# Designing a minibinder against a four helix bundle protein

The target is a bacterial four helix bundle protein.

Target sequence: MKADRFEDLNIYRGARVLAKDIYEISKLPEFGKDFYLLNQIRRSAVSIMSNIAEGFERKGDKEFAQFLFIAKGSCGELRAQLDIVLDQNYINKSVYAGIKSKAEKLSSMISNLITYLRTK

Starting binder sequence: MKLKTKKARKLLKEILKILKKNKSKFTEDDLKDIYDKADFIFNVNPSDDLQDDLLFIFKKHIKRILRSK

Predicted complex (target, then binder):
Amino acid sequence: MKADRFEDLNIYRGARVLAKDIYEISKLPEFGKDFYLLNQIRRSAVSIMSNIAEGFERKGDKEFAQFLFIAKGSCGELRAQLDIVLDQNYINKSVYAGIKSKAEKLSSMISNLITYLRTK
Amino acid sequence: MKLKTKKARKLLKEILKILKKNKSKFTEDDLKDIYDKADFIFNVNPSDDLQDDLLFIFKKHIKRILRSK
């Protein structure tokens, strides 16, 4: 039987795609000069991935749910920071909408997994 | 419940095989916990991606119960 890996989770894969998107847009010339925002949003994106992975490797469902809560919080931070990226005109509304949609889907999936993990 | 992906169908088949092979190892509390989690998965009407993840984590949970035996 194959070992279960966090890389096989769709929430992890979704977080990885989101982090890739954030790194790509943060390399744009004007965004790339905004070191404070760039560092904050990259940290948020990495934190989502890291907490999913760490929670998965923990011993039980309670621990996994705790780390998924943290990942959901980081997803919220990223969504808020993305509004600043839009307001500074670093990306257009189409790019913003695409990334925001991915973050919202990921947040929803994480929420449902937390509810499952807390079932009794 | 409709299984929405090839991965979901494979996961459920693996889960049923594990449950059948290890039937005598589960306590009444284990079986109640397994049933309640299965009930959630089948009643939440999940998207394809969510169903796959729920079944994946459900299988992991069942294997964890067995490792504790």

All structures and outcomes here are computed predictions, judged at the binding interface, rather than measurements.

## The binding face of helices 2 and 3

What does D36N/K37I/D53E, spanning binder helices 2 and 3, do to the starting design?

Prediction: This mutant is predicted to be severely damaging. Originally, binder D36 rests against target K120, K37 meets target Y116 and T119, and D53 hydrogen-bonds to the backbone of target N10 and I11. The mutant cannot be placed reliably, so its contacts offer no explanation. The parent sequence, meaning the best design so far, stays unchanged.

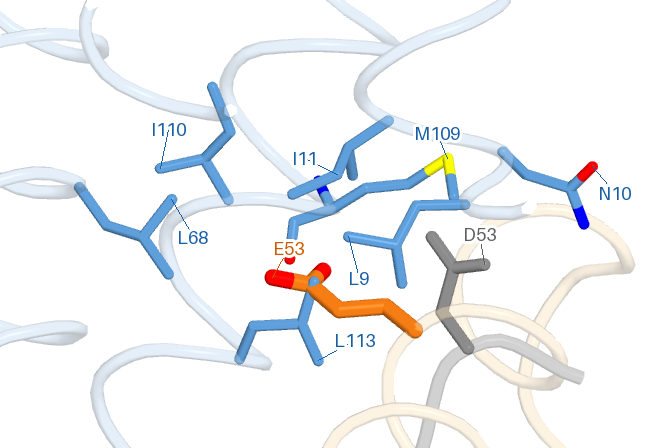
D53E, overlaid on the earlier pose near target L9, N10, I11 and L113, with the old side chain gray, the new one orange and target residues blue. In every panel, a dashed line is a polar contact in that particular model; the discussion ignores those that don't recur across predictions.

How does F40S/D49I/H61W fare, again on helices 2 and 3?

Prediction: It is predicted to be damaging. Binder F40 lies against target T115 and Y116, whereas serine only grazes Y116. Isoleucine loses D49's salt bridge to target K105, and tryptophan loses H61's hydrogen bond to target D61. Any of these losses could contribute.

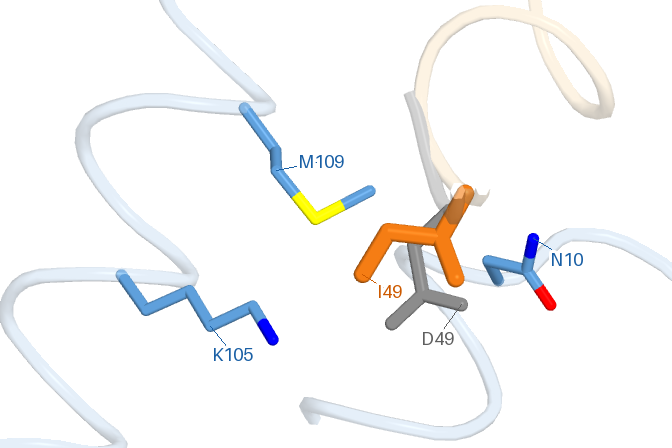
D49I beside target N10, K105 and M109.

What follows from K37M/F40V/D49K, which includes a charge reversal on helix 3?

Prediction: The combination is predicted to be highly damaging, and no dependable binding arrangement emerges. Lysine at binder position 49 might repel target K105, and valine offers target Y116 less surface than F40, but the edits cannot be separated.

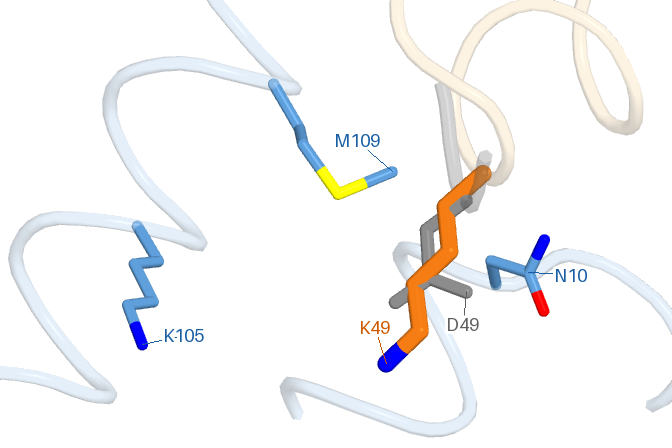
D49K with target N10, K105 and M109.

How do the larger side chains of D36H/K37R/F56W perform?

Prediction: Together they are predicted to be damaging. Binder residue 36 shifts from target K120 to T119, R37 adds a salt bridge to target D61, and W56 keeps phenylalanine's target neighbours: D4, D8, L9 and F56. Elsewhere, binder K7, D53 and I57 lose contact with target D8, L113 and F64, respectively, suggesting that added bulk disturbs the fit.

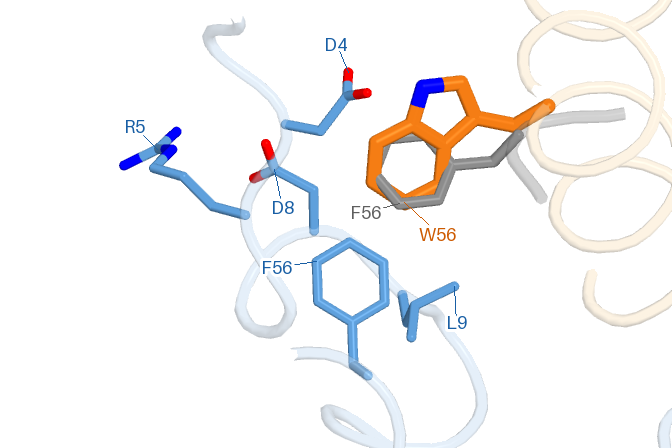
Binder edit F56W among target D4, D8, L9 and F56.

What happens with D53Q/L54Y/I57L in the middle of helix 3?

Prediction: This set is predicted to be severely damaging. In the parent sequence, D53 hydrogen-bonds to the target backbone, while L54 and I57 sit against target L113 and Y116. The mutant's placement is too uncertain to show which edit is responsible.

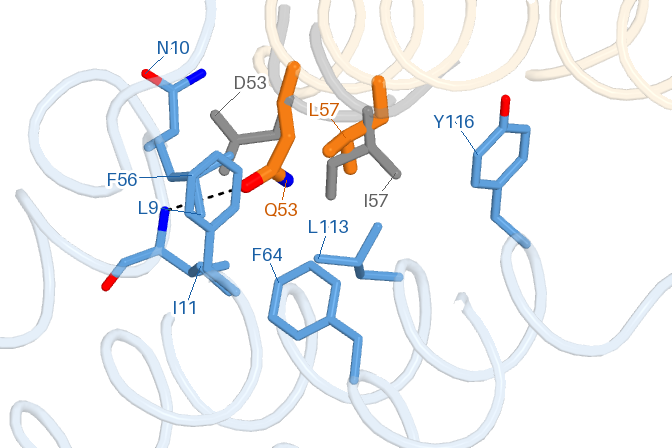
D53Q and I57L with target L9, N10, I11, F64, L113 and Y116.

## Around target L113 and Y116

What is the effect of F58L, which removes a ring from helix 3?

Prediction: The edit is predicted to be damaging. Phenylalanine leans against target Y116, which leucine scarcely reaches. Binder I57 gains contact with target F56, but both it and D53 lose target L113. The larger ring may help keep the helix seated.

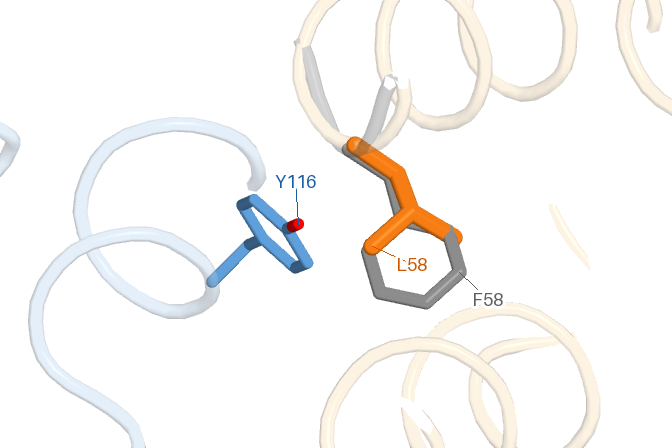
F58L next to target Y116.

How does I41W/L50I/K60Y, across helices 2 and 3, compare with the parent sequence?

Prediction: It is predicted to be strongly damaging. Tryptophan retains little of binder I41's contact with target Y116. I50 adds target L113, while Y60 gains target D4 but gives up lysine's hydrogen bond to the target F56 backbone. Binder F58 also loses Y116, so poorer packing around that tyrosine may contribute.

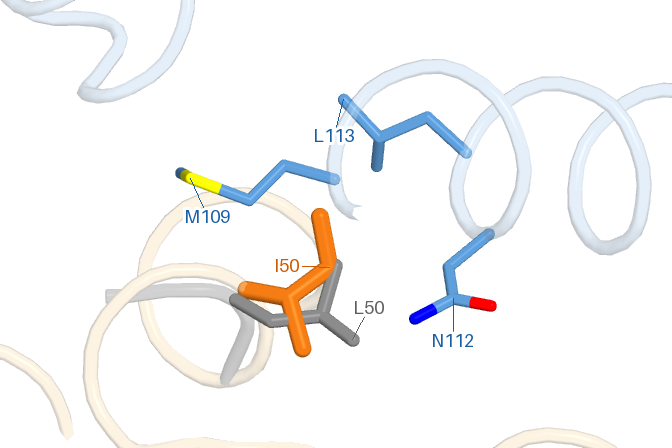
L50I beside target M109, N112 and L113.

What does shortening a helix 3 side chain with L54V do?

Prediction: L54V is predicted to be damaging. Leucine spans target L113 and Y116, but valine reaches only Y116. Despite new contacts elsewhere, binder D53 and I57 also lose L113, and F58 loses Y116. Leucine's length and shape probably fill this hydrophobic patch better.

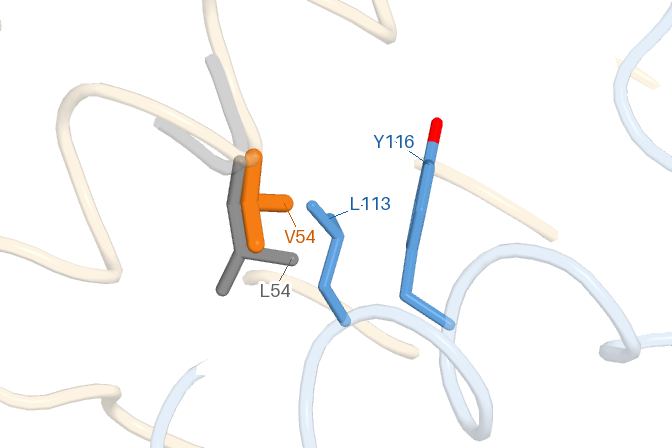
L54V with target L113 and Y116.

What comes of K37L/L54Y/R64Y, which removes positive charge from helices 2 and 3?

Prediction: The mutant is predicted to be very damaging. It replaces binder R64, which forms a salt bridge with target D61, along with K37 and L54, which both touch target Y116. With no trustworthy bound structure, the cause remains open.

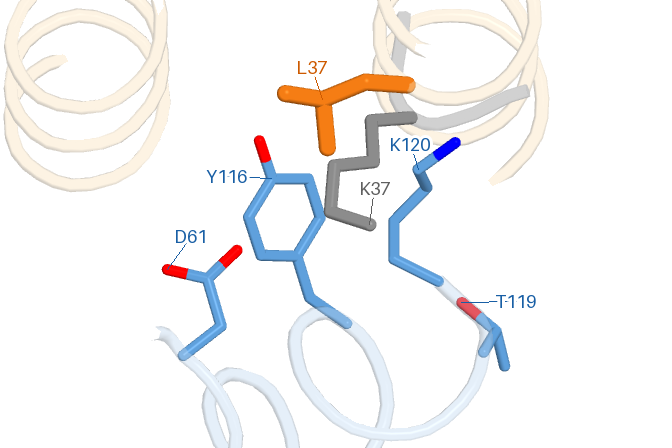
K37L with target D61, Y116, T119 and K120.

## Near target D4 and K120

How does K60H, on helix 3, change the design?

Prediction: K60H is predicted to be advantageous. Lysine touches target F56 and hydrogen-bonds to its backbone. Histidine loses that bond but stays against F56, while also contacting and hydrogen-bonding to target D4. Binder K63 gains packing against D4 too. A compact polar ring plausibly suits a site with both acidic and aromatic neighbours. K60H joins the parent sequence.

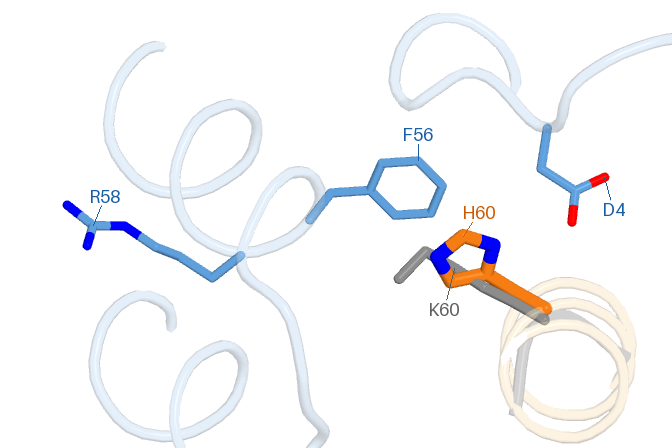
K60H near target D4, F56 and R58.

What does the charge reversal K32E do on helix 2?

Prediction: It is predicted to be tolerated, with little change. Lysine has no consistent target partner, whereas glutamate forms a salt bridge with target K120. That pair, at the target's chain end, may be too exposed to add much. The edit is not kept.

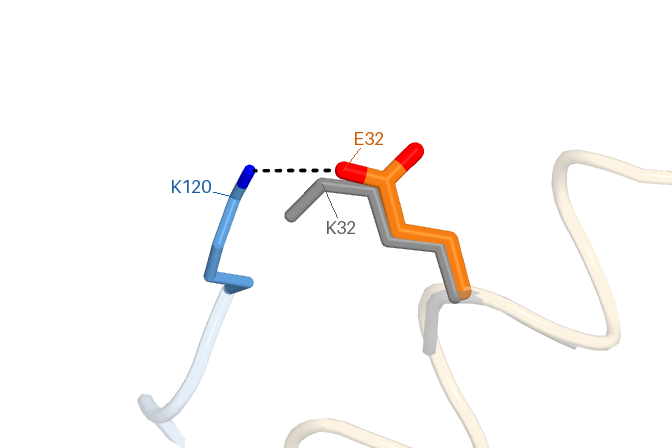
K32E with target K120.

What about D36N alone, one turn along helix 2?

Prediction: This edit is predicted to be neutral. Asparagine preserves aspartate's contact with target K120 and adds a hydrogen bond to its backbone, so the negative charge seems dispensable. The parent sequence retains D36.

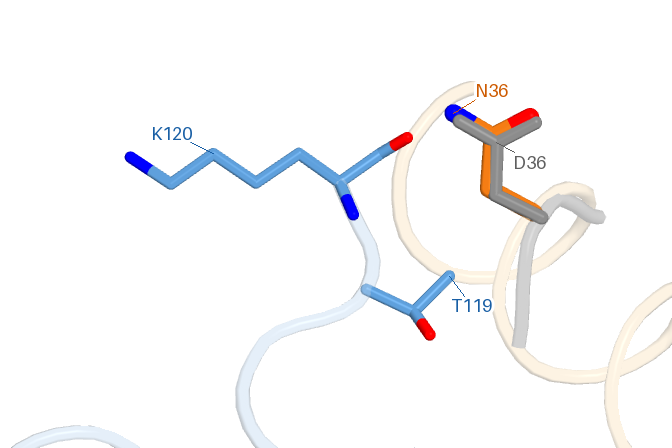
D36N beside target T119 and K120.

## The target helix from K105 to Y116

What happens when L54K brings a charge to the middle of helix 3?

Prediction: The result is predicted to be severely damaging. Like valine, lysine keeps target Y116 but loses L113. Binder K37 also loses its hydrogen bond to the target T119 backbone. Placing a charge in a hydrophobic patch probably adds to the cost of poorer packing.

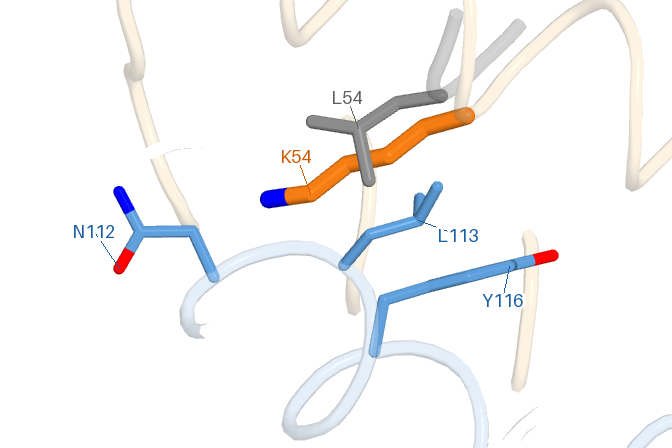
L54K near target N112, L113 and Y116.

How does D49Y fare near the start of helix 3?

Prediction: D49Y is predicted to be damaging. Contacts with target N10 and M109 persist, but the salt bridge to target K105 disappears, and binder L50 loses M109. This single edit suggests that the acid matters, consistent with the mutants containing D49I and D49K.

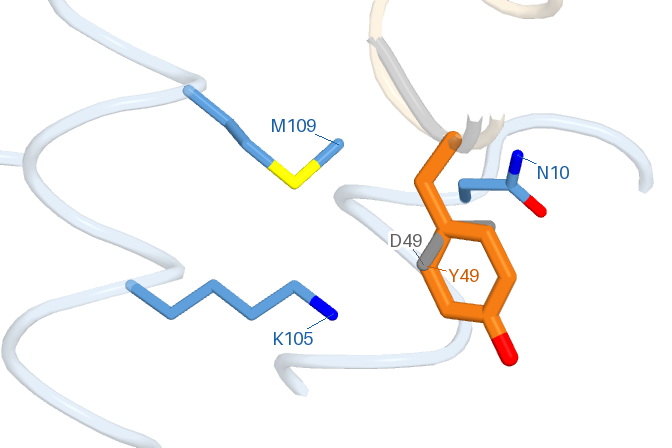
D49Y beside target N10, K105 and M109.

## Helix 3 and the interface margins

What is the combined effect of I57L/K59R/H61Y on helix 3?

Prediction: The set is predicted to be advantageous. Binder L57 keeps isoleucine's contacts with target L9, F64, L113 and Y116 and adds target F56. R59 preserves lysine's salt bridge to target D4. Y61 only brushes target D61 and Y116, losing histidine's hydrogen bond to D61, and binder R64 loses its bond to the target K59 backbone.

Fuller hydrophobic packing may outweigh these losses, but no edit is isolated, and I57L also appears in the severely damaging D53Q/L54Y/I57L. I57L/K59R/H61Y enters the parent sequence alongside K60H.

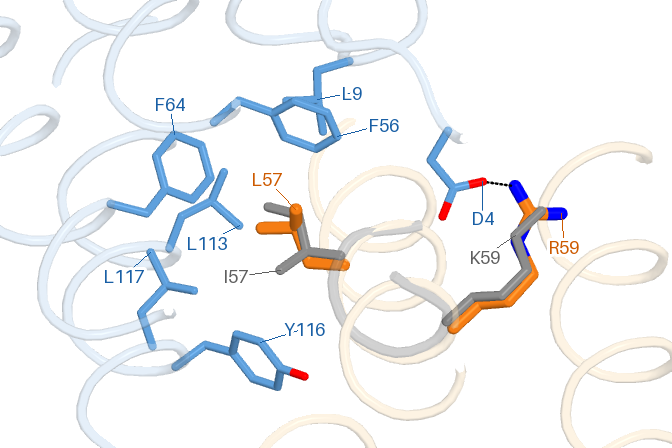
I57L and K59R with target D4, L9, F56, F64, L113 and Y116.

What does adding an acid to helix 1 with S24E do?

Prediction: It is predicted to be tolerated, making no clear difference. Neither serine nor glutamate engages the target consistently, which probably explains the indifference. The binder keeps S24.

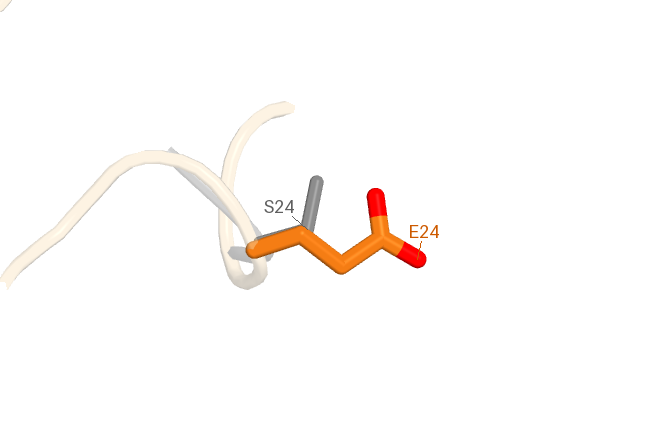
S24E, with no target residue close enough to draw.

How does lengthening a helix 3 acid with D52E turn out?

Prediction: The change is predicted to be neutral. Aspartate hardly reaches target N10, while glutamate hydrogen-bonds to it. The cost of restraining a longer side chain and displacing water may offset that bond. The edit is not carried forward.

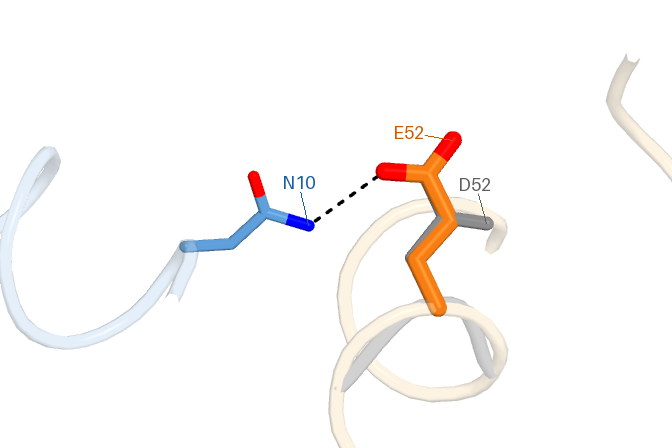
D52E next to target N10.

What results from F56K/K63E/R64K along helix 3?

Prediction: This mutant is predicted to be severely damaging. Binder F56 nestles among target D4, D8, L9 and F56, whereas lysine only hydrogen-bonds to the D8 backbone. E63 loses K63's salt bridge to target D4 and its bond to the target K2 backbone. K64 trades arginine's salt bridge with target D61 for a bond to the target K59 backbone. Binder L57 also loses target L9 and F56. Lost packing and lost charge pairing could both contribute.

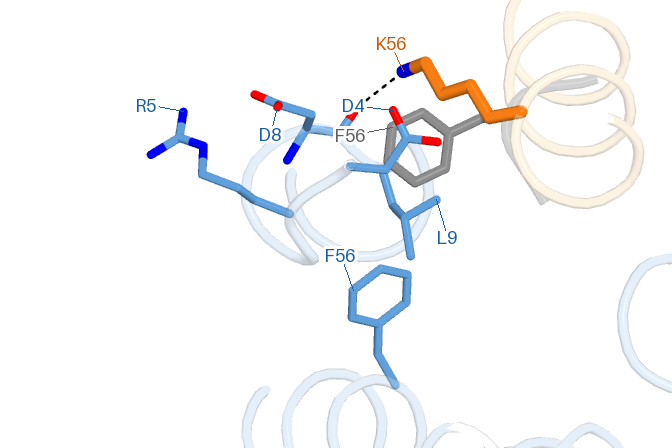
Binder edit F56K among target D4, D8, L9 and F56.

## The whole interface

The best design carries I57L/K59R/K60H/H61Y. Together these edits are predicted to be strongly advantageous over the start, and the interface is modelled with confidence.

Final binder sequence: MKLKTKKARKLLKEILKILKKNKSKFTEDDLKDIYDKADFIFNVNPSDDLQDDLLFLFRHYIKRILRSK

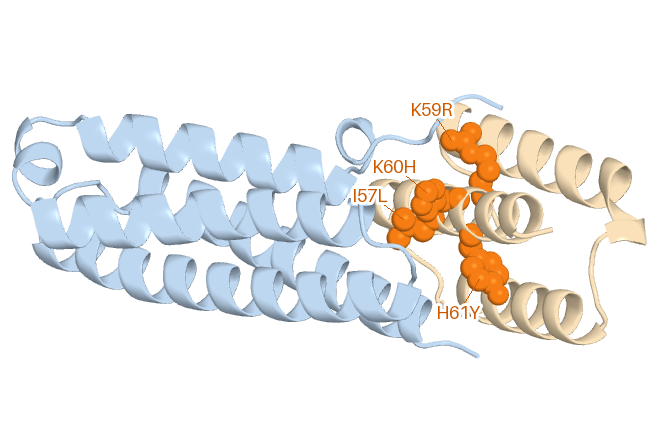
The final complex, with the target pale blue, the binder pale orange and side chains that differ from the start as orange spheres.

The predictions favor a hydrophobic centre on binder helix 3: leucine at 54 against target L113 and Y116, phenylalanine at 58 near Y116, and an aliphatic residue at 57 reaching target L9, F56 and F64. Binder F56 covers target L9 and its neighbours, while F40 and I41 on helix 2 flank target Y116. Support for positions 40, 41, 56 and 57 comes only from contacts and combined edits.

Around this centre, they favor matched polar groups: an acid at binder position 49 for target K105, and histidine at 60 for target D4 and F56. The best design also has D53 bonded to the target N10 and I11 backbone, basic residues at 59 and 63 facing target D4, and R64 facing target D61, though none of these is tested alone.

The predictions argue against shortening or charging binder L54, removing the F58 ring, or replacing the D49 acid. Extra polar contacts from binder positions 32, 36 and 52 bring no clear predicted gain.